# Shaping a minibinder against a Flavobacterium sulfurtransferase

A lone tryptophan sits among hydrophobic residues in an N-terminal helix of the target, a sulfurtransferase from Flavobacterium branchiophilum. A 67-residue minibinder lays two helices across this region and a nearby patch of isoleucines and glutamines. All structures and binding outcomes here are computed estimates, and none has been measured.

Target sequence: MNLFIKISFWLLFLGCFQPANAQISKSNGSIKKAIQVQQTTFYVDVRSASEFAAGSVKGAVNIPLDQVASNINRFKNKKKIVVFCRSGNRSAKAIEILKQNGIQNATNGGSFQDVAASLGQ

Starting binder: SEGMRRFMRRLLKRQRRRITRMQNFYIRVLTRLERRGASPEAIARVERILYQLLDQYQTIQSFLGQL

A model of the two together, with the target as the first chain:
Amino acid sequence: MNLFIKISFWLLFLGCFQPANAQISKSNGSIKKAIQVQQTTFYVDVRSASEFAAGSVKGAVNIPLDQVASNINRFKNKKKIVVFCRSGNRSAKAIEILKQNGIQNATNGGSFQDVAASLGQ
Amino acid sequence: SEGMRRFMRRLLKRQRRRITRMQNFYIRVLTRLERRGASPEAIARVERILYQLLDQYQTIQSFLGQL
Repeated sequence: MNLFIKISFWLLFLGCFQPANAQISKSNGSIKKAIQVQQTTFYVDVRSASEFAAGSVKGAVNIPLDQVASNINRFKNKKKIVVFCRSGNRSAKAIEILKQNGIQNATNGGSFQDVAASLGQ
Repeated sequence: SEGMRRFMRRLLKRQRRRITRMQNFYIRVLTRLERRGASPEAIARVERILYQLLDQYQTIQSFLGQL
């Protein structure tokens, strides 16, 4: 079936014909927690682990660039993803990897200093 | 076509915003029901709605990833 046709039918029959998604229930103890995780912005530092340990954005997760493709599942079910690094170059590469793997809601936050400043840190 | 892809992305993003608003509404309903000691059946009904909304969100993300 053509992708556009599939999307159109899904939008037409929304709420009546949706298949269950097993991913929903396994990582959380309650539906409120699952929704909360989905709705928060997921800040990801794609620098090395040593760079992250030396200082980063509060609340960010470290997923080094070379581990992004193997950790795609950690980017699923996020409302918004902001990827950052030292200067924006590694985060731009990470976004291309995420796009290739079906993750379209990631934006380049640039440097960790820029993201920290935008959050008032 | 590229024009059709951009149009579909726009529709899906609009639906995603609607789903987020509905999630917020039903979380408030669920919280109220829990505080008032509502029946397990009433609570389960709202929980089922929230699970459906979570699944719909994931389906939109999957479609956006394919476009």

Each variant is compared with the parent sequence, the best design up to that point. Replacements always refer to the binder.

## G65A

G65, in the second helix, grazes target G102 and Q104. What does adding a methyl group do?

Result: The replacement is predicted to be harmless and is not kept. The pose shifts, but alanine only brushes target N62 and R74, suggesting a peripheral position.

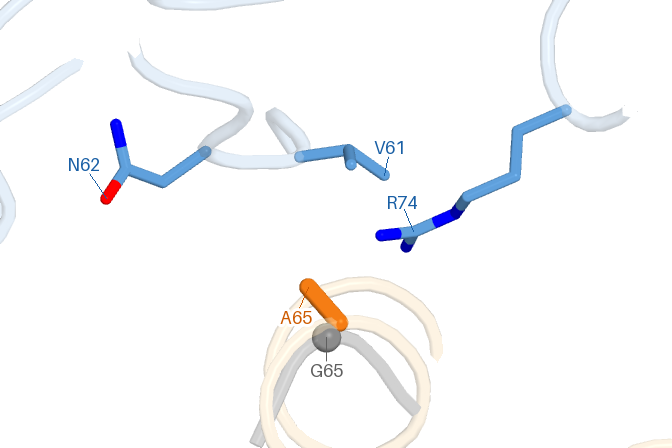
G65A overlaid near target V61, N62 and R74, with the old side chain gray, the new orange and target residues blue. These views use one predicted model apiece and draw its polar contacts as dashes; a bond that most other predictions lack is treated as absent in the text.

## Q58L

Q58, in the second helix, hardly reaches target N77. How does leucine compare?

Result: The variant ranks higher and becomes the parent sequence. The pose has leucine against target K58, probably exploiting that lysine's hydrocarbon stem. Binder D55 gains a salt bridge to the same lysine, and binder Q61 meets target G59.

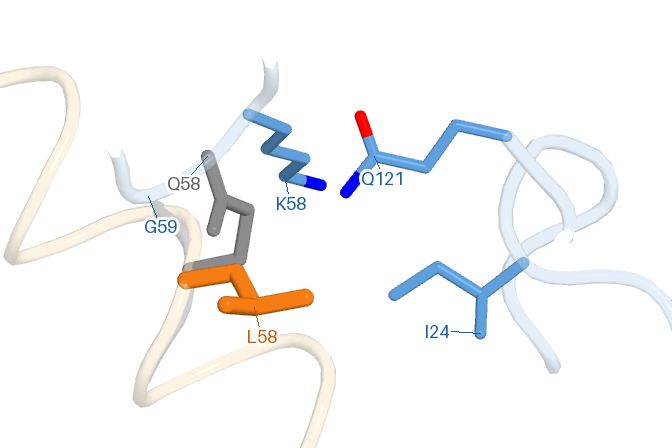
Q58L overlaid near target I24, K58, G59 and Q121.

## Q15E

Q15, in the first helix, rests on target L11 and L14. Does a negative charge matter here?

Result: The ranking is essentially unchanged, so Q15 stays. Glutamate touches both leucines, presumably through the methylene groups it shares with glutamine.

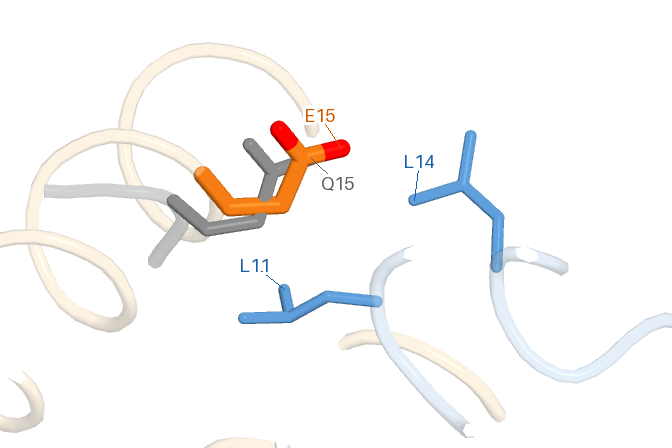
Q15E beside target L11 and L14.

## L50I

L50, in the second helix, lies against target I31 and I35. What about its isomer?

Result: Isoleucine is predicted to be tolerated but is not adopted. It keeps both contacts, so equal hydrophobic bulk seems sufficient.

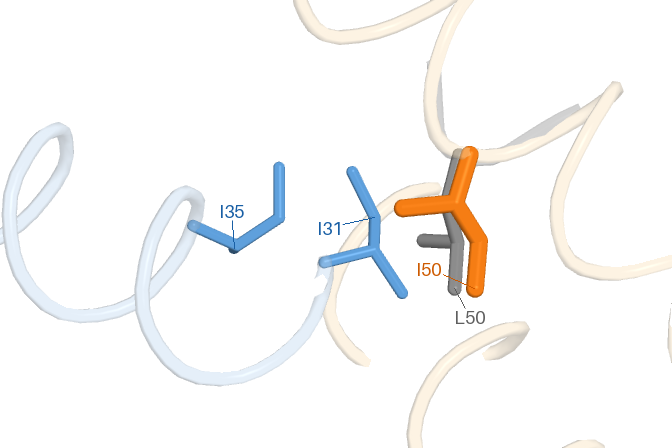
L50I beside target I31 and I35.

## Y51L/L54Y

On the second helix, Y51 contacts target I31 and L54 contacts target Q38. What if they trade side chains?

Result: This is a better predicted binder, and both replacements carry forward. L51 touches target I24 and I31. Y54 spans target I24, I31, A34, I35 and Q38, with a backbone hydrogen bond to Q38. The broad ring plausibly covers this patch better, though neither replacement is tested alone.

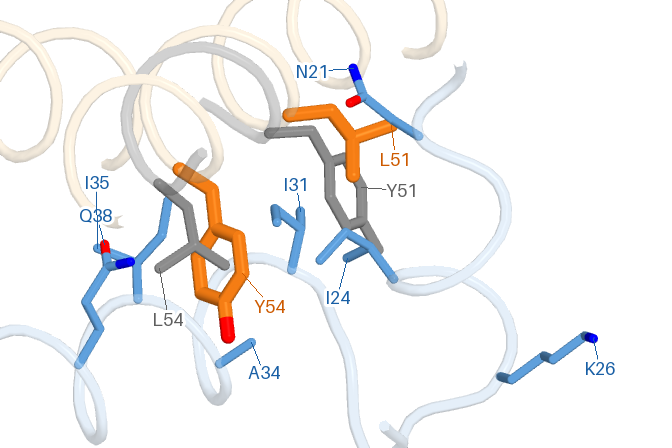
Y51L/L54Y near target I24, I31, A34, I35 and Q38.

## T20V/I60A

T20, in the first helix, skims target Q39, while I60, in the second, leans on target W10. How do valine and alanine fare?

Result: The variant ranks about level and is set aside. V20 remains marginal and A60 still reaches the tryptophan. Binder L12 and Q15 also meet that ring, perhaps offsetting the lost bulk.

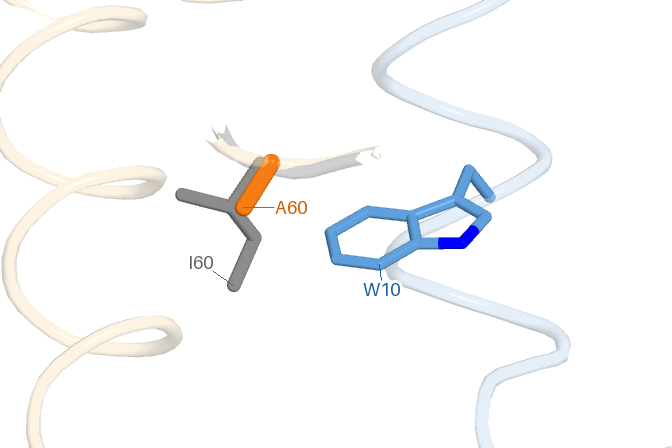
I60A beside target W10.

## Q52R

Q52, in the second helix, has no consistent target partner. What does a longer, positive side chain do?

Result: Arginine is predicted to be harmless, and the parent sequence stands. It reaches target Q18, but this loop contact apparently adds little.

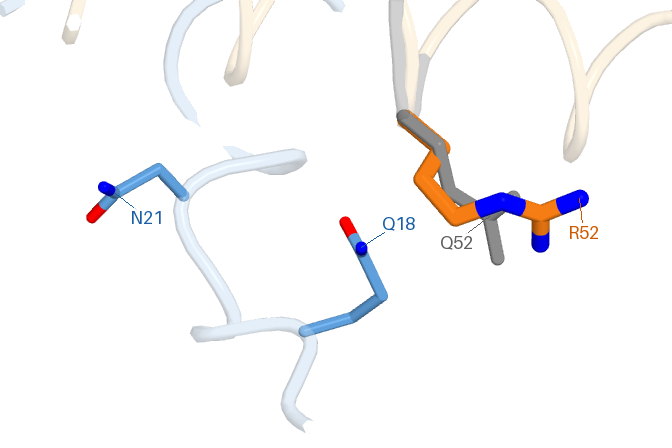
Q52R near target Q18 and N21.

## E34R/L50V

E34, in the first helix, forms a salt bridge with target K32, and L50 contacts target I31 and I35. What follows from reversing the charge and shortening the leucine?

Result: The variant ranks far lower and is dropped. It has no reliable pose, so its contacts are unknown. Repulsion from target K32 and thinner hydrophobic packing are both possible causes.

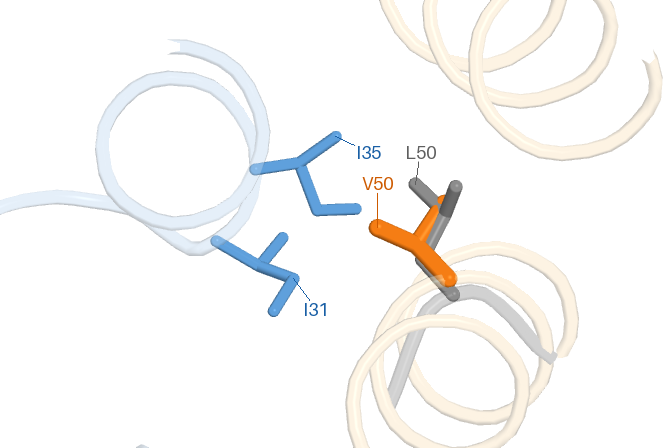
L50V laid onto the parent pose beside target I31 and I35.

## Q15E/L33A

In the first helix, Q15 touches target L11 and L33 has no regular target contact. How do glutamate and alanine do together?

Result: The pair is predicted to be tolerated, without displacing the parent sequence. E15 touches target L11 and L14, while A33 stays uninvolved, consistent with two permissive positions.

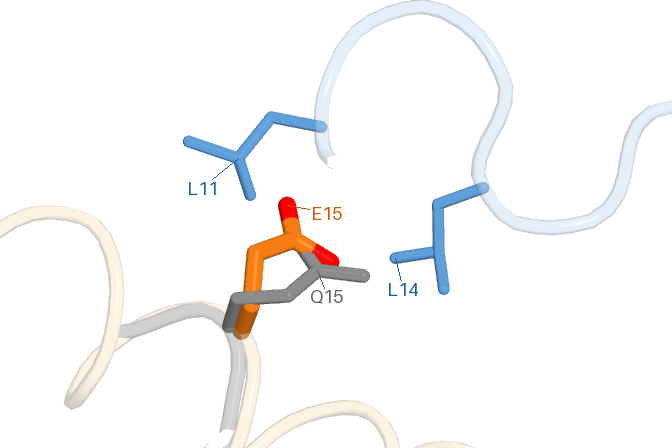
Q15E near target L11 and L14.

## Y54H/D55N

Y54 covers target I24, I31, A34, I35 and Q38, while D55 skirts target Q18, P19 and N21. What do a smaller ring and a neutral amide bring?

Result: A much weaker binder is expected, and neither replacement is kept. Histidine hydrogen-bonds to target Q38 but loses I24, which N55 only grazes. Binder R16 also approaches the like-charged target K78. Reduced hydrophobic coverage may contribute, although the lost negative charge could too.

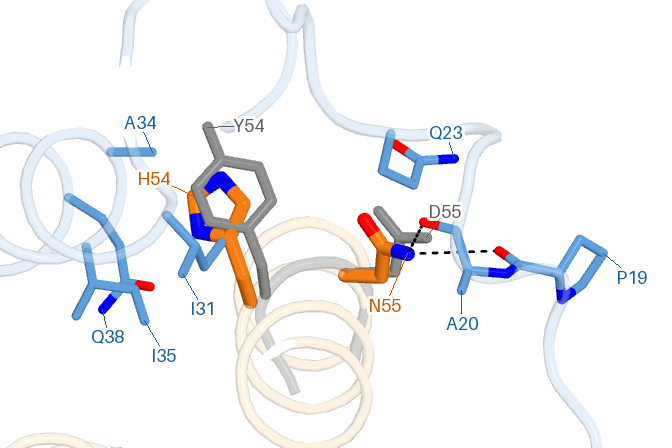
Y54H/D55N near target P19, A20, I31, A34, I35 and Q38.

## L30F/F63Y

L30, in the first helix, rests on target K32. F63, in the second, nestles among target L3, K6, I7 and W10. How do a new ring and an added hydroxyl fare?

Result: The pair is predicted to be severely damaging and is discarded. F30 scarcely touches target K32, Y63 loses target K6, and binder Y54 loses its hydrogen bond. Either larger side chain may fit poorly.

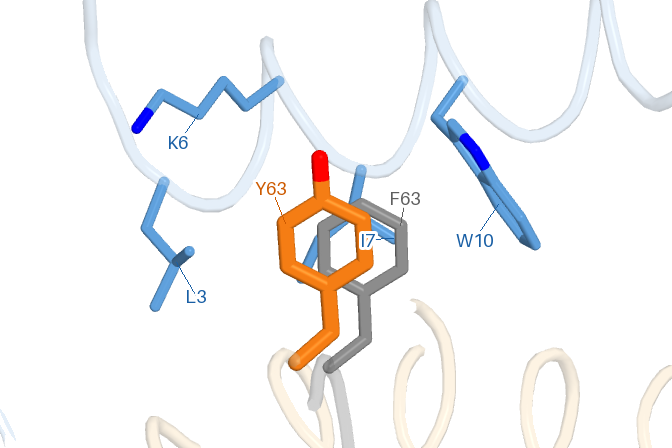
F63Y among target L3, K6, I7 and W10.

## Q52E/Y57W

On the second helix, Q52 lacks a steady partner and Y57 lies against target Q38. What do an acid and a larger ring change?

Result: The pair is predicted to be advantageous and enters the parent sequence. W57 stays on target Q38, and E52 brushes target G15, Q18 and A20. Binder E47 gains target I31, while Y54 loses its hydrogen bond and F63 loses target L3. The wider ring may help, but these mixed contacts give no clear explanation.

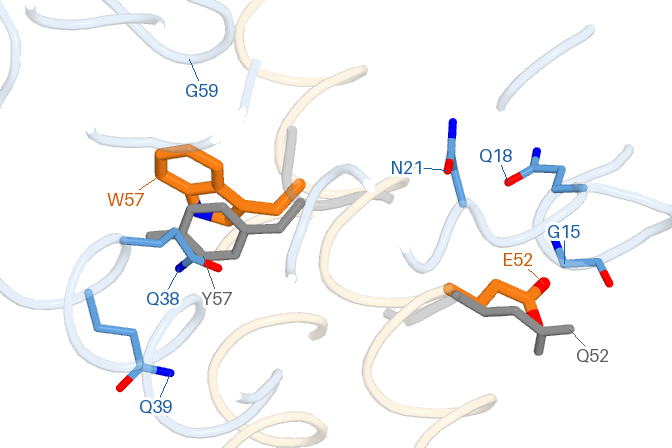
Q52E/Y57W near target G15, Q18, N21, Q38 and Q39.

## M8N/L12M

In the first helix, M8 contacts target F4 and I7, and L12 contacts target I7. What happens with asparagine and methionine?

Result: This poorer predicted binder is not retained. M12 still meets target I7, but N8 only grazes F4. The pose shifts, separating binder M4 from target F4 and binder I60 from target W10. A short polar group probably suits this greasy surface badly.

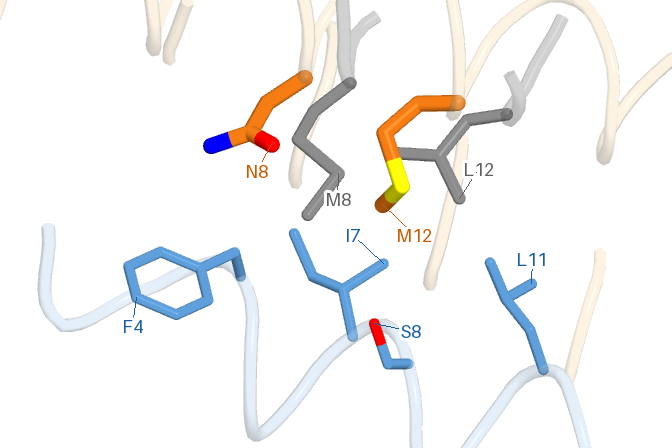
M8N/L12M near target F4, I7, S8 and L11.

## L50A/Q66R

L50 sits on target I31 and I35, and Q66, near the binder's end, touches target L3. How do alanine and arginine compare?

Result: The variant ranks lower, leaving the parent sequence in place. A50 loses target I35, and R66 keeps target L3 but approaches the positive K6. Lost packing or repulsion could outweigh the hydrogen bond that binder Y54 regains.

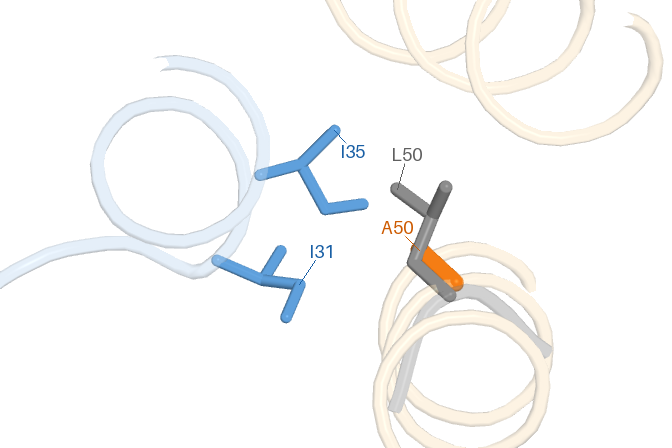
L50A beside target I31 and I35.

## L11V/Q61N

Binder L11, in the first helix, meets target L11. Q61, in the second, rests on target G59 and hydrogen-bonds to its backbone. What if each loses a carbon?

Result: The pair is predicted to be very harmful and is rejected. V11 barely reaches the target leucine, which binder Q15 also loses. N61 keeps the hydrogen bond without the packing. Reach seems to matter at one or both positions, even though binder D55 gains a salt bridge to target K58.

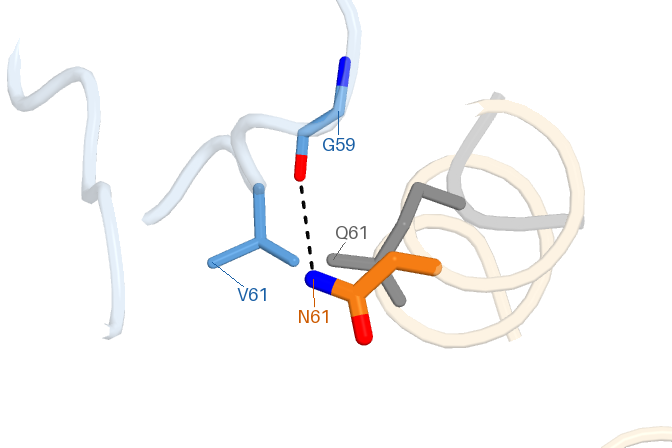
Q61N near target G59 and V61.

## F63W

F63 contacts target K6, I7 and W10. How does tryptophan alone compare?

Result: It is expected to make a weaker binder, so F63 stays. W63 keeps those partners and adds target L3, so lost contacts do not explain the result. As with tyrosine, a larger, more polar ring may fit less comfortably.

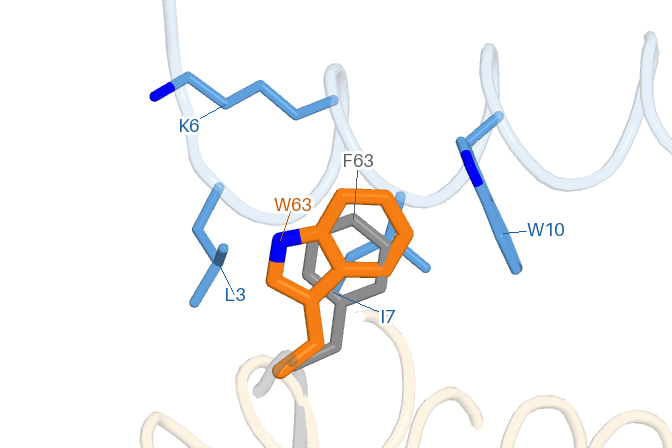
F63W among target L3, K6, I7 and W10.

## Q23K/L58R

Q23, in the first helix, touches target I35 and hydrogen-bonds to target Q38 and Q39. L58 rests on target K58. What do two positive charges do?

Result: The variant ranks far lower and is not adopted. No dependable pose emerges. Lysine might disrupt the amide hydrogen bonds, or arginine might repel target K58.

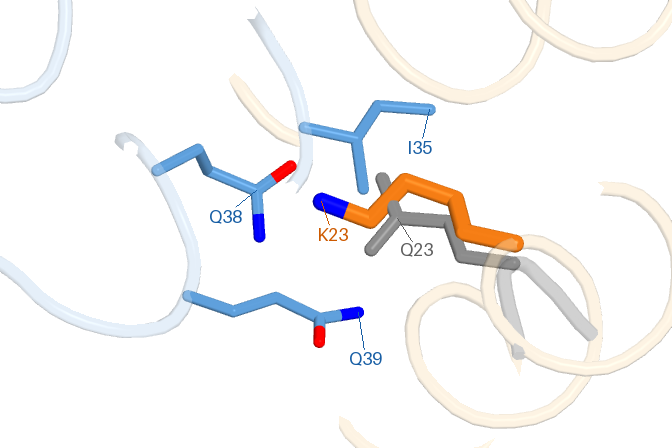
Q23K laid onto the parent pose near target I35, Q38 and Q39.

## What does this target want from a binder?

The best design carries Y51L/Q52E/L54Y/Y57W/Q58L. It ranks far above the start, with a confidently predicted interface.

Final binder: SEGMRRFMRRLLKRQRRRITRMQNFYIRVLTRLERRGASPEAIARVERILLELYDQWLTIQSFLGQL

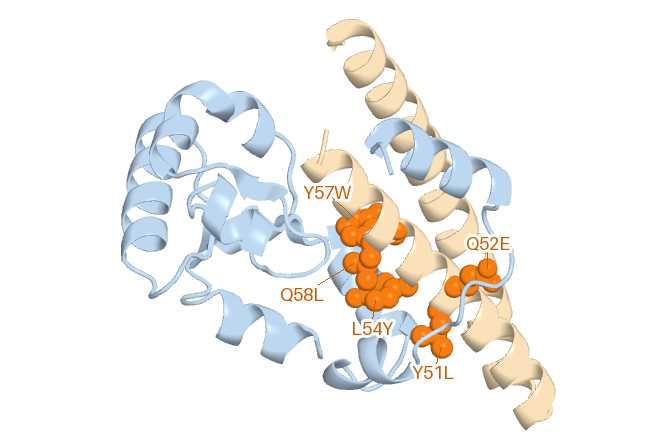
The final complex, with the target pale blue, the binder pale orange and changed side chains as orange spheres.

The predictions favor hydrophobic coverage of two patches. Target F4, I7, W10 and L11 are met by binder M8, L11, L12 and F63, with phenylalanine preferred over tryptophan at 63. Around target I31, I35 and Q38, they favor leucine or isoleucine at binder position 50, L51 paired with Y54, and W57, which arrives together with E52. Leucine at 58, against target K58, is the one improvement traced to a single replacement.

The favored design also keeps polar partners: binder Q23 for target Q38 and Q39, E34 for target K32, and Q61 for the backbone of target G59. Binder positions 15, 20, 33, 60 and 65 tolerate the replacements tried.

The predictions discourage larger rings at 63. Less certainly, because the evidence comes from paired replacements, they discourage smaller side chains at binder positions 8, 11, 50, 54 and 61, and positive charges facing target K6, K32 or K58.